Mutating a minibinder against a bacterial SRPBCC family protein

The target was an SRPBCC family protein from bacteria.

Target sequence: MKVLTQIDINSTKEKVWEVITDIENSGHVISGIINIEILNPAEGDLVGLKWRETRKMFGKETQEVMWITHSEKYHYYQTRAESHGAIYVFRLNMTEKSNDIVTLEMSFEGESINLMAKVMSGIFSIFMKKPMKKALEVDLEDIKKYCEAN

Starting binder sequence: SNGLTEEEIEEKEDEIVFKFLDLQDEMFPVFDEVDEVIANAKKMDKKEVIRKLAKDGEKAFKILKKIAVLLVEKNKLE

Predicted structure:
């Protein structure tokens, strides 16, 4: 399953980057996040930053452990999570549309390690592709509102 | 879908997603038990292996039936 969505933000790349990389404070930016617990802090580089994220989505409270695997300043970072034989990859990618407009793109992709995860991933995709895209759209809107207000 | 407001449709869609995620949470322990039985099958009595896998198959089938009902409900909302 792969989900992709984007938004244009009336802000500079430096400000958008500052907001999206401040993982510890993302609970003040993204309305769906209840709590962030840092498990492995960054040491000058974002790669290896690891946290437990608690969200309320679709009436359920969920927790996921995720970490940054790749990052390029003012461009993108990519996170990974693993659960029940599935691998989840999230990516935030920014492109400067003009001096004061940034296009922020968010993608989610799931991959299955074993047969049972593969079966459930097929069923998951039928029910979850549209709701996941909507959830990512809400997150992007939250980031946009925060960046434009501050 | 006919006669429902946009808000009512969205609420029903969220409810279906919630129910699906609960059924998924029910399915994971069933699959975990299947994996465990297969991994330990050589150390177990053959009749006990068959009995456990048959019971797990029954649990999985009941959950899949509930998922199928949810799919029908989802399709009605289009």
């Amino acid at each position: 399953m792969k989900v992709l969505t984007q938004i244009d933000i009336n802000s500079t790349k430096e400000k958008v980057w500052e907001v999206i990389t401040d993982i510890e404070n993302s609970g003040h930016v993204i309305s769906g996040i209840i709590n962030i617990e840092i498990l492995n802090p960054a040491e000058g580089d974002l790669v290896g930053l690891k946290w437990r994220e608690t969200r309320k989505m679709f009436g359920k409270e969920t927790q996921e452990v995720m970490w940054i695997t790749h990052s390029e300043k003012y461009h993108y970072y990519q996170t990974r999570a693993e659960s029940h034989g599935a691998i989840y990859v999230f990516r935030l990618n920014m492109t400067e549309k003009s001096n004061d407009i940034v296009t922020l793109e968010m993608s989610f992709e799931g991959e299955s390690i074993n047969l049972m995860a593969k079966v459930m991933s097929g069923i998951f995709s039928i029910f979850m592709k549209k709701p996941m895209k909507k959830a990512l759209e809400v997150d992007l809107e939250d980031i946009k509102k925060y960046c434009e207000a501050n | 879908s006919n006669g429902l407001t946009e808000e009512e449709i969205e609420e029903k869609e969220d409810e279906i997603v919630f129910k699906f995620l609960d059924l998924q949470d029910e399915m994971f322990p069933v699959f975990d038990e299947v994996d465990e039985v297969i991994a330990n099958a050589k150390k177990m009595d053959k009749k006990e292996v068959i009995r456990k896998l048959a019971k797990d198959g029954e649990k999985a089938f009941k959950i899949l039936k509930k998922i199928a009902v949810l799919l029908v409900e989802k399709n009605k909302l289009e």

All structures and binding outcomes described here were computed by a model, and none was measured.

1. The binder was changed by Glu13 to Pro and Leu21 to Arg, both in its first helix. Glu13 had no lasting contact with the target, while Leu21 lay against target Phe58, Lys60 and Met128. The mutant was predicted to engage the target less tightly than the starting design, which remained the incumbent. Pro13 found no steady partner, and Arg21 kept only Met128. A positive charge may have been a poor fit among nonpolar side chains and a lysine, but proline can also disrupt a helix, so either mutation could have been responsible.

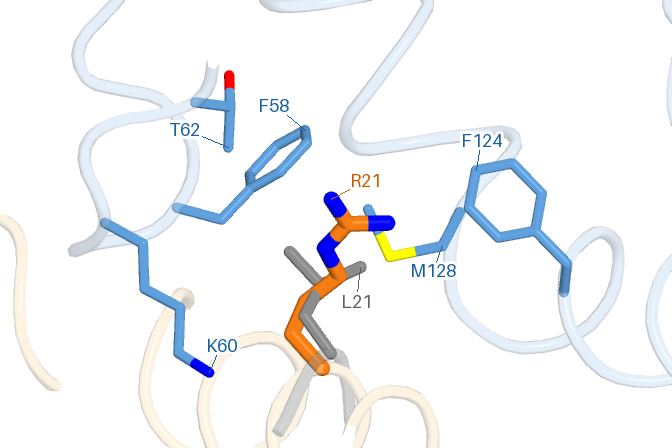
Binder Leu21 to Arg beside target Phe58, Lys60 and Met128, with the old side chain in gray, the new one in orange and target residues in blue. Dashes in these pictures mark polar contacts in a single prediction; only those that persist from model to model count as bonds in the text.

2. Binder Gln24, in the first helix and in contact with target Met120, was mutated to Leu. According to the model, Gln24 to Leu likely enhanced binding, and this mutant became the incumbent. Leu24 rested against target Phe124 instead. The gain probably came from replacing a polar amide, which is costly to bury without a hydrogen-bond partner, with a hydrocarbon suited to the nonpolar face of a target helix.

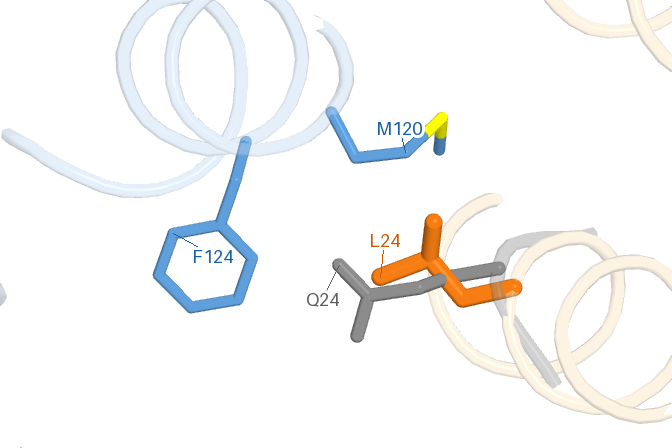
Binder Gln24 to Leu, shown with target Met120 and Phe124.

3. Val17 to Leu in the binder's first helix was paired with Leu70 to Met in its second. Val17 had nestled among target Phe58, Met128 and Pro131, and Leu70 had touched target Phe127. In silico, affinity declined sharply relative to the incumbent, which was kept. Both new side chains retained those partners, but binder Phe18 lost contact with target Lys60. The altered shapes may have shifted the fit, though the contacts did little to explain so large a drop.

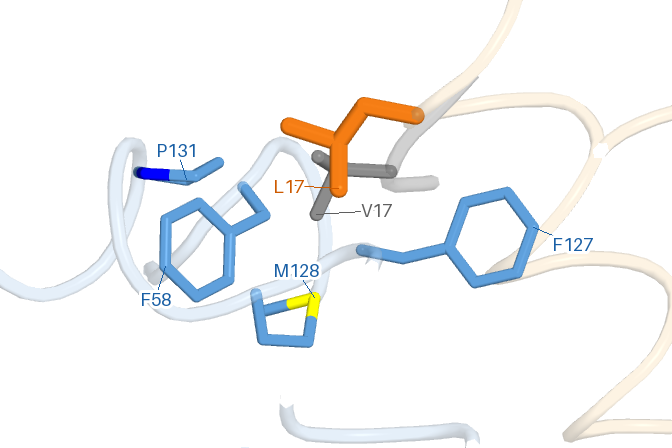
Binder Val17 to Leu among target Phe58, Phe127, Met128 and Pro131.

4. Adjacent first-helix residues were changed by Phe20 to Leu and Leu21 to Asp. In the incumbent, Phe20 sat among target Ile123, Phe124, Phe127 and Met128, and Leu21 met target Lys60 and Met128. These mutations within the binding region were predicted to disfavor binding strongly and were dropped. The model could not place the mutant on the target reliably, so its contacts were unknown. Removing a well-surrounded ring while adding a carboxylate next to it plausibly undermined the hydrophobic center of the interface.

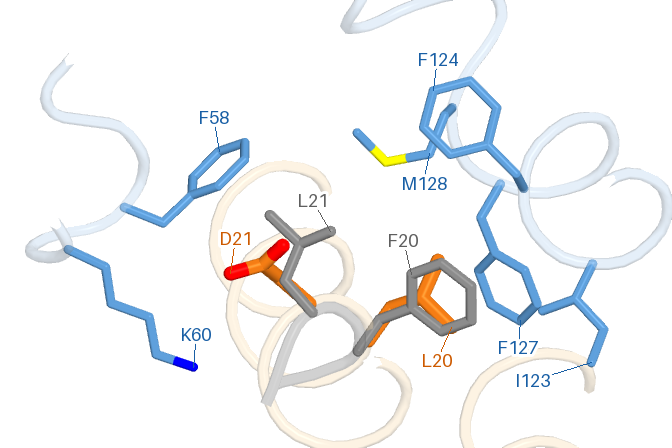
Binder Phe20 to Leu and Leu21 to Asp, with target Phe58, Lys60, Ile123, Phe124, Phe127 and Met128.

5. Phe20 to Thr was combined with Phe28 to Tyr, farther along the first helix. Phe20 had contacted target Ile123, Phe124, Phe127 and Met128, and Phe28 had leaned on target His84. The binder bearing both was modelled as engaging the target less tightly than the incumbent and was set aside. Thr20 reached only Phe127, while Tyr28 touched His84 and target Met120. Binder Leu21 picked up Phe124, and binder Leu24 picked up Met120 and Ile123. The leucines seemed to cover some of the vacated surface, probably without making up for the missing ring.

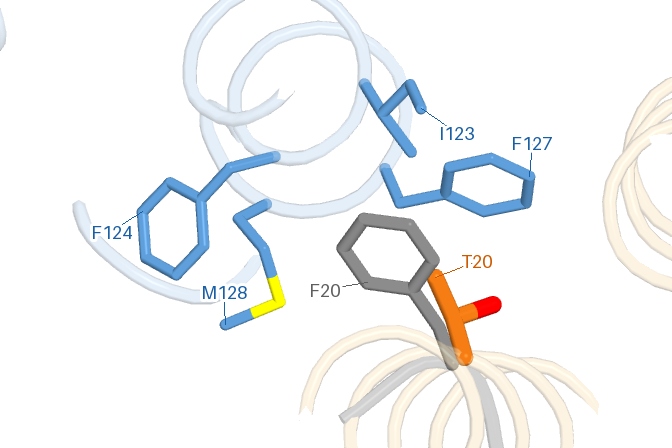
Binder Phe20 to Thr, facing target Ile123, Phe124, Phe127 and Met128.

6. This mutant carried Glu10 to Lys and Phe28 to Tyr. Glu10, early in the first helix, had only grazed target Lys134, and Phe28 had contacted target His84. From what the model said, the pair likely had no effect on binding, so the incumbent stayed. Lys10 made no persistent contact, Tyr28 remained on His84, and binder Leu71 came against target Phe127. Tyrosine presumably preserved the ring contact, and position 10 had little to lose.

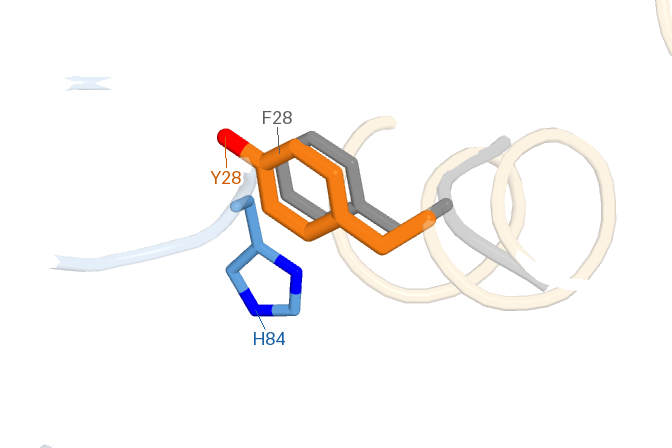
Binder Phe28 to Tyr next to target His84.

7. Val17 to Ile was tested alone, at the binder position bordered by target Phe58, Met128 and Pro131. Computed affinity was on par with that of the incumbent, and valine was retained. Ile17 had the same neighbors. Isoleucine shares valine's branching next to the backbone, and its extra carbon apparently fitted without adding useful packing.

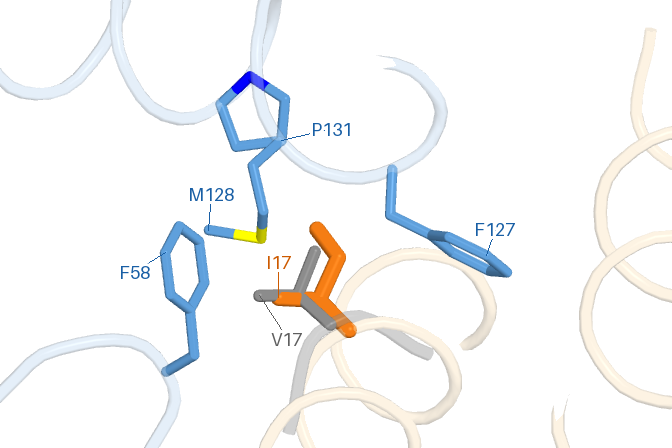
Binder Val17 to Ile, shown with target Phe58, Phe127, Met128 and Pro131.

8. The same valine, lying against target Phe58, Met128 and Pro131, was next changed by Val17 to Met. This mutation in the binding region had a neutral influence on predicted binding and was not adopted. Met17 kept valine's partners. Elsewhere, binder Phe18 parted from target Gly59 and Lys60, binder Leu21 also left Lys60, and binder Lys74 reached target Ile126. The longer, flexible side chain may have been accommodated by a rearrangement whose gains and losses balanced.

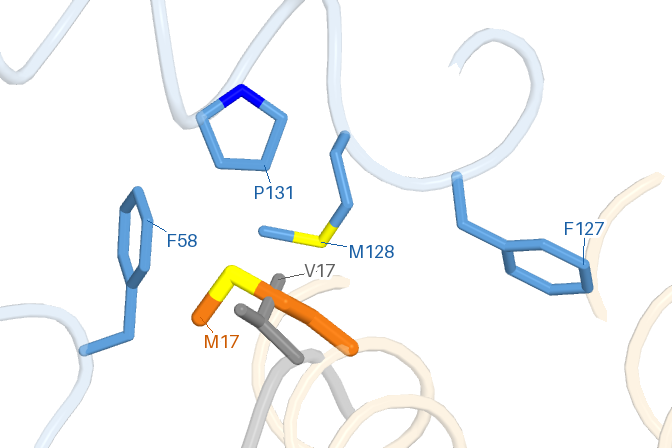
Binder Val17 to Met among target Phe58, Phe127, Met128 and Pro131.

9. Phe31 to Leu altered a residue late in the binder's first helix that had covered target Met116 and Met120. The mutant was expected to engage the target as tightly as the incumbent, which stayed in place. Leu31 still touched both methionines, suggesting that these pliable side chains could adapt to a smaller nonpolar partner and did not require a ring.

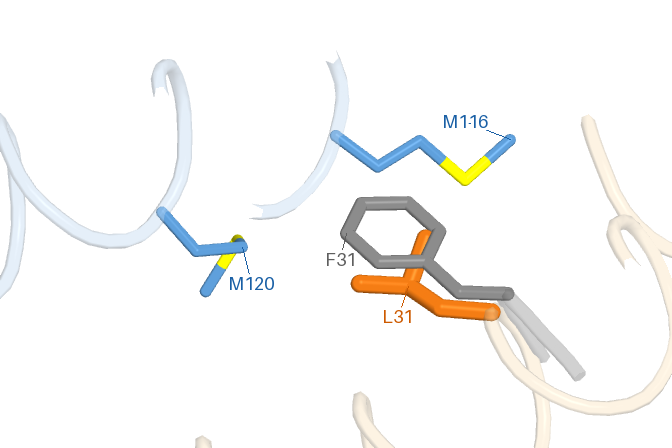
Binder Phe31 to Leu beside target Met116 and Met120.

10. The binder's second helix received Ile67 to Val and Leu71 to Lys. Ile67 had rested on target Phe127, while Leu71 had only brushed target Ile126 and Phe127. The model indicated that binding was likely unchanged, and the incumbent was retained. Val67 held on to Phe127, and Lys71 lay along Ile126, presumably using the hydrocarbon part of its side chain. Binder Leu24 and Phe28 gained target Met120, and binder Phe31 gained target Val119, yet these added contacts brought no predicted benefit.

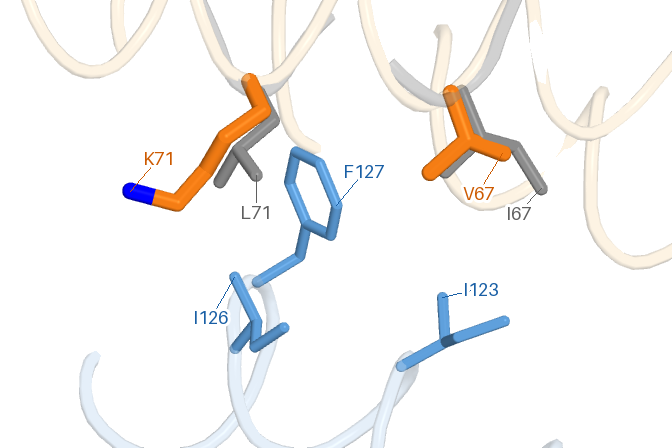
Binder Ile67 to Val and Leu71 to Lys, with target Ile123, Ile126 and Phe127.

11. Glu10 to Tyr replaced the binder glutamate that lightly touched target Lys134. In silico, the mutant's affinity matched the incumbent's, and it was not carried forward. Tyr10 also just skimmed Lys134, so the position was probably too peripheral for a larger ring to bury much surface.

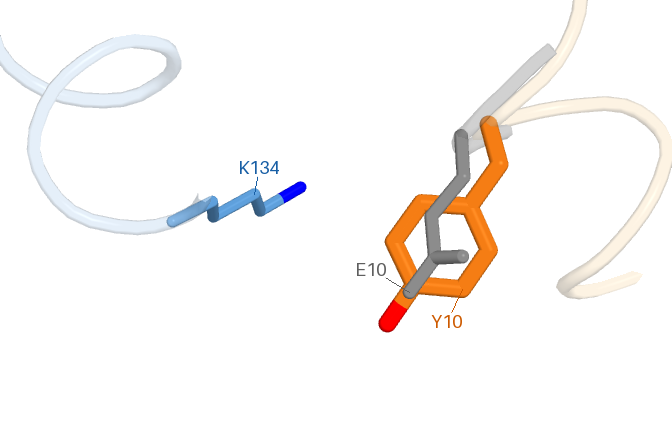
Binder Glu10 to Tyr near target Lys134.

12. Phe28 to Tyr was paired with Leu70 to Ile. The original binder residues had contacted target His84 and Phe127, respectively. Together these interface mutations had a neutral influence on modelled binding, leaving the incumbent unchanged. Each new residue kept its predecessor's partner, and binder Leu71 settled against Phe127. Both were conservative substitutions that apparently preserved the existing packing.

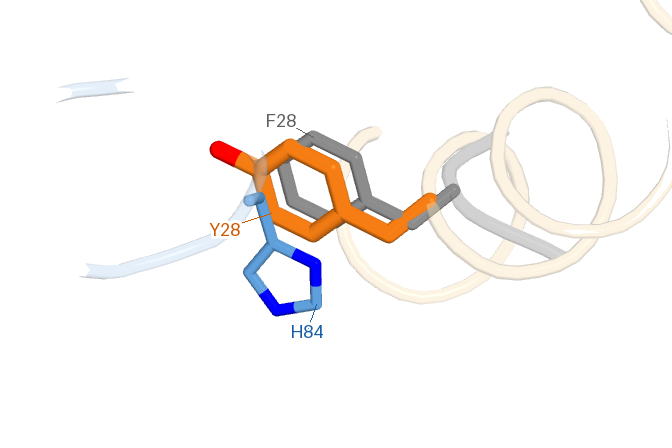
Binder Phe28 to Tyr, shown with target His84.

13. Phe18 to Trp enlarged a first-helix ring that had lain over target Gly59 and Lys60. The binder bearing it was predicted to hold the target about as tightly as the incumbent, so phenylalanine stayed. Trp18 made only glancing contact with target Phe58 and Lys60. Since the looser contact had no evident cost, close packing at this position probably contributed little.

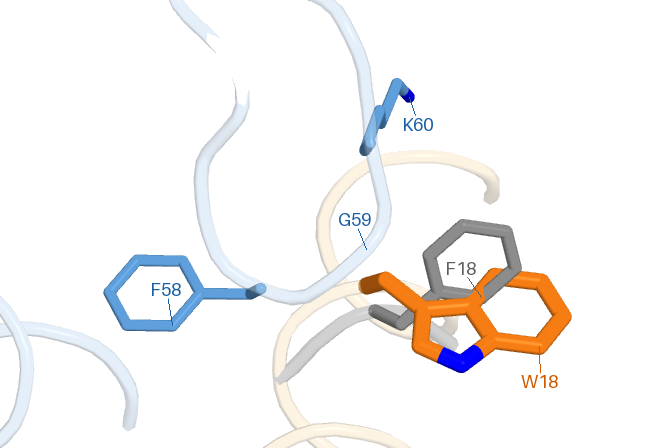
Binder Phe18 to Trp beside target Phe58, Gly59 and Lys60.

14. Ile16 to Val and Phe31 to Met were made together in the first helix. Ile16 had touched target Phe127, and Phe31 had touched target Met116 and Met120. By the model's account, the pair likely enhanced binding, and both joined Leu24 in a new incumbent. Val16 kept Phe127, while Met31 kept both methionines and added target Ala117. Hydrogen bonds appeared from binder Asp32 to target His84 and from binder Asp35 to target Asn114, and binder Leu71 met Phe127. Flexible methionine may have let this end of the helix seat more closely, although its effect was not separated from that of Val16.

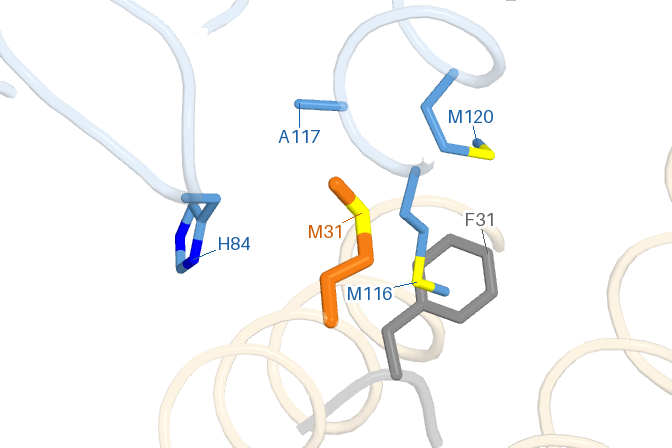
Binder Phe31 to Met, with target His84, Met116, Ala117 and Met120.

15. The next mutant carried Leu21 to His and Phe28 to Ile. Leu21 had bridged target Lys60 and Met128, and Phe28 had lain against target His84. Computed affinity fell far below that of the incumbent, and both mutations were discarded. His21 kept Lys60 but lost Met128, Ile28 stayed on His84, and binder Val34 came away from target Met116. The more polar histidine was probably a poor substitute beside Met128, though losing the ring at position 28 may also have mattered.

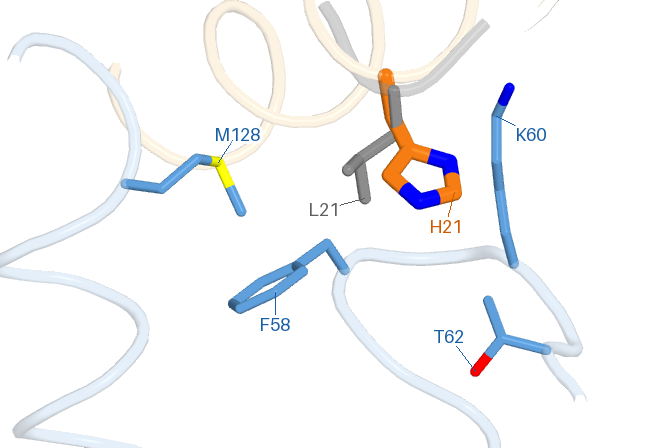
Binder Leu21 to His among target Phe58, Lys60, Thr62 and Met128.

16. Val72 to Lys changed a second-helix residue with no sustained target contact. The mutation had a neutral influence on predicted binding and was not kept. Lys72 likewise stayed clear of the target, which probably explained the result. Binder Leu21 regained target Phe58, to no evident advantage.

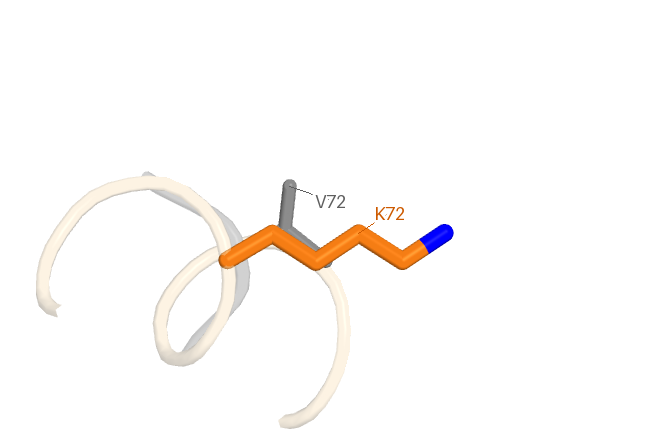
Binder Val72 to Lys, with no target residue near enough to be drawn.

17. Leu71 to Met and Lys74 to Met were introduced near the end of the second helix, where both original residues had contacted target Phe127. The binder bearing them was predicted to engage the target less tightly than the incumbent, which was retained. Both methionines touched Phe127, Met71 also reached target Ile123, and binder Leu21 gained target Phe58. The contacts did not account for the decline.

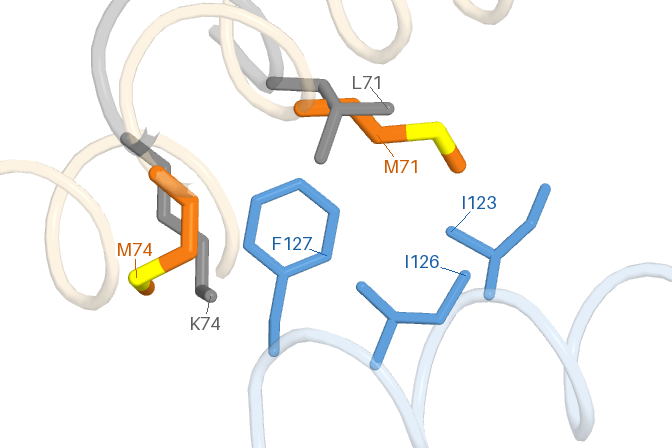
Binder Leu71 to Met and Lys74 to Met, with target Ile123, Ile126 and Phe127.

18. Asp35 to Pro in the first helix was combined with Leu71 to Lys in the second. Asp35 had hydrogen-bonded to target Asn114, and Leu71 had rested on target Phe127. From what the model said, the pair likely enhanced binding, and the mutant became the incumbent. Pro35 sat against Asn114 without the hydrogen bond, Lys71 lay on target Ile126, and binder Val30 reached target Met116. Proline may have reshaped the helix locally to suit the target. Lys71 had brought no gain in mutant 10, but the background differed there, so neither mutation could be credited alone.

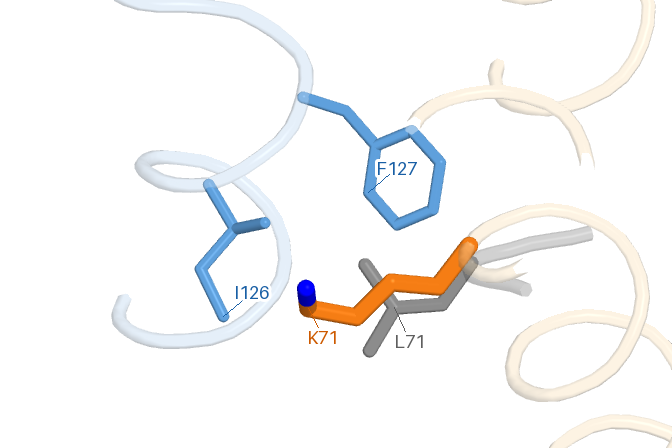
Binder Leu71 to Lys beside target Ile126 and Phe127.

Mutant 18 was the best design overall, carrying Ile16 to Val, Gln24 to Leu, Phe31 to Met, Asp35 to Pro and Leu71 to Lys. Its predicted binding was far better than that of the starting design, and its interface was modelled with confidence.

Final binder sequence: SNGLTEEEIEEKEDEVVFKFLDLLDEMFPVMDEVPEVIANAKKMDKKEVIRKLAKDGEKAFKILKKIAVLKVEKNKLE

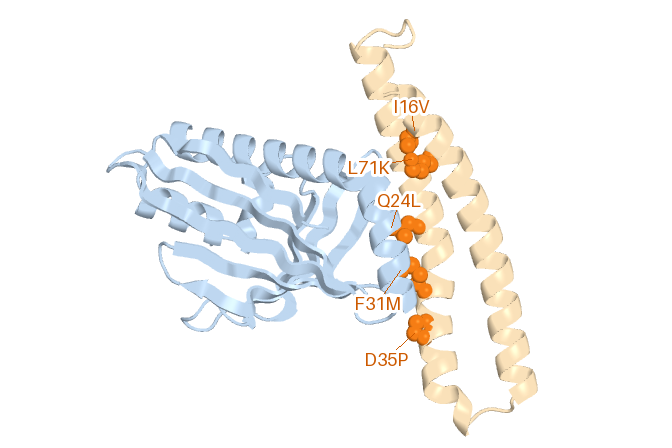
The whole final complex, with the target in pale blue, the binder in pale orange and side chains that differ from the start as orange spheres.

The predictions favored a binder that laid a nonpolar helical face across the target's helical surface from Met116 to Pro131. At its center were binder Phe20, against target Ile123, Phe124, Phe127 and Met128, and binder Leu21, against target Phe58, Lys60 and Met128. Leucine at binder position 24 extended that face and was the only mutation to improve predicted binding on its own. Binder position 17 accepted Val, Ile or Met, position 28 accepted Phe or Tyr, and position 31 accepted Phe or Leu, with Met favored in combination with Val16. Binder Val16, Ile67, Leu70 and Lys74 gathered around target Phe127.

Toward the edges, the favored design was more polar. Binder Asp22 and Asp25 formed salt bridges with target Lys60, and binder Asp32 hydrogen-bonded to target His84, though none of these was mutated. Binder Glu10 paired with target Lys134 in the final model but had earlier been replaceable. Binder Pro35 and Lys71 were favored together.

The predictions argued against shrinking binder Phe20 or placing a charged or polar residue at position 21, with the caveat that each such change came with a second mutation. They also disfavored binder Leu17 with Met70, and Met71 with Met74, even though those side chains stayed in contact with the target. Keeping or adding nonpolar contacts was therefore not enough by itself to improve predicted binding.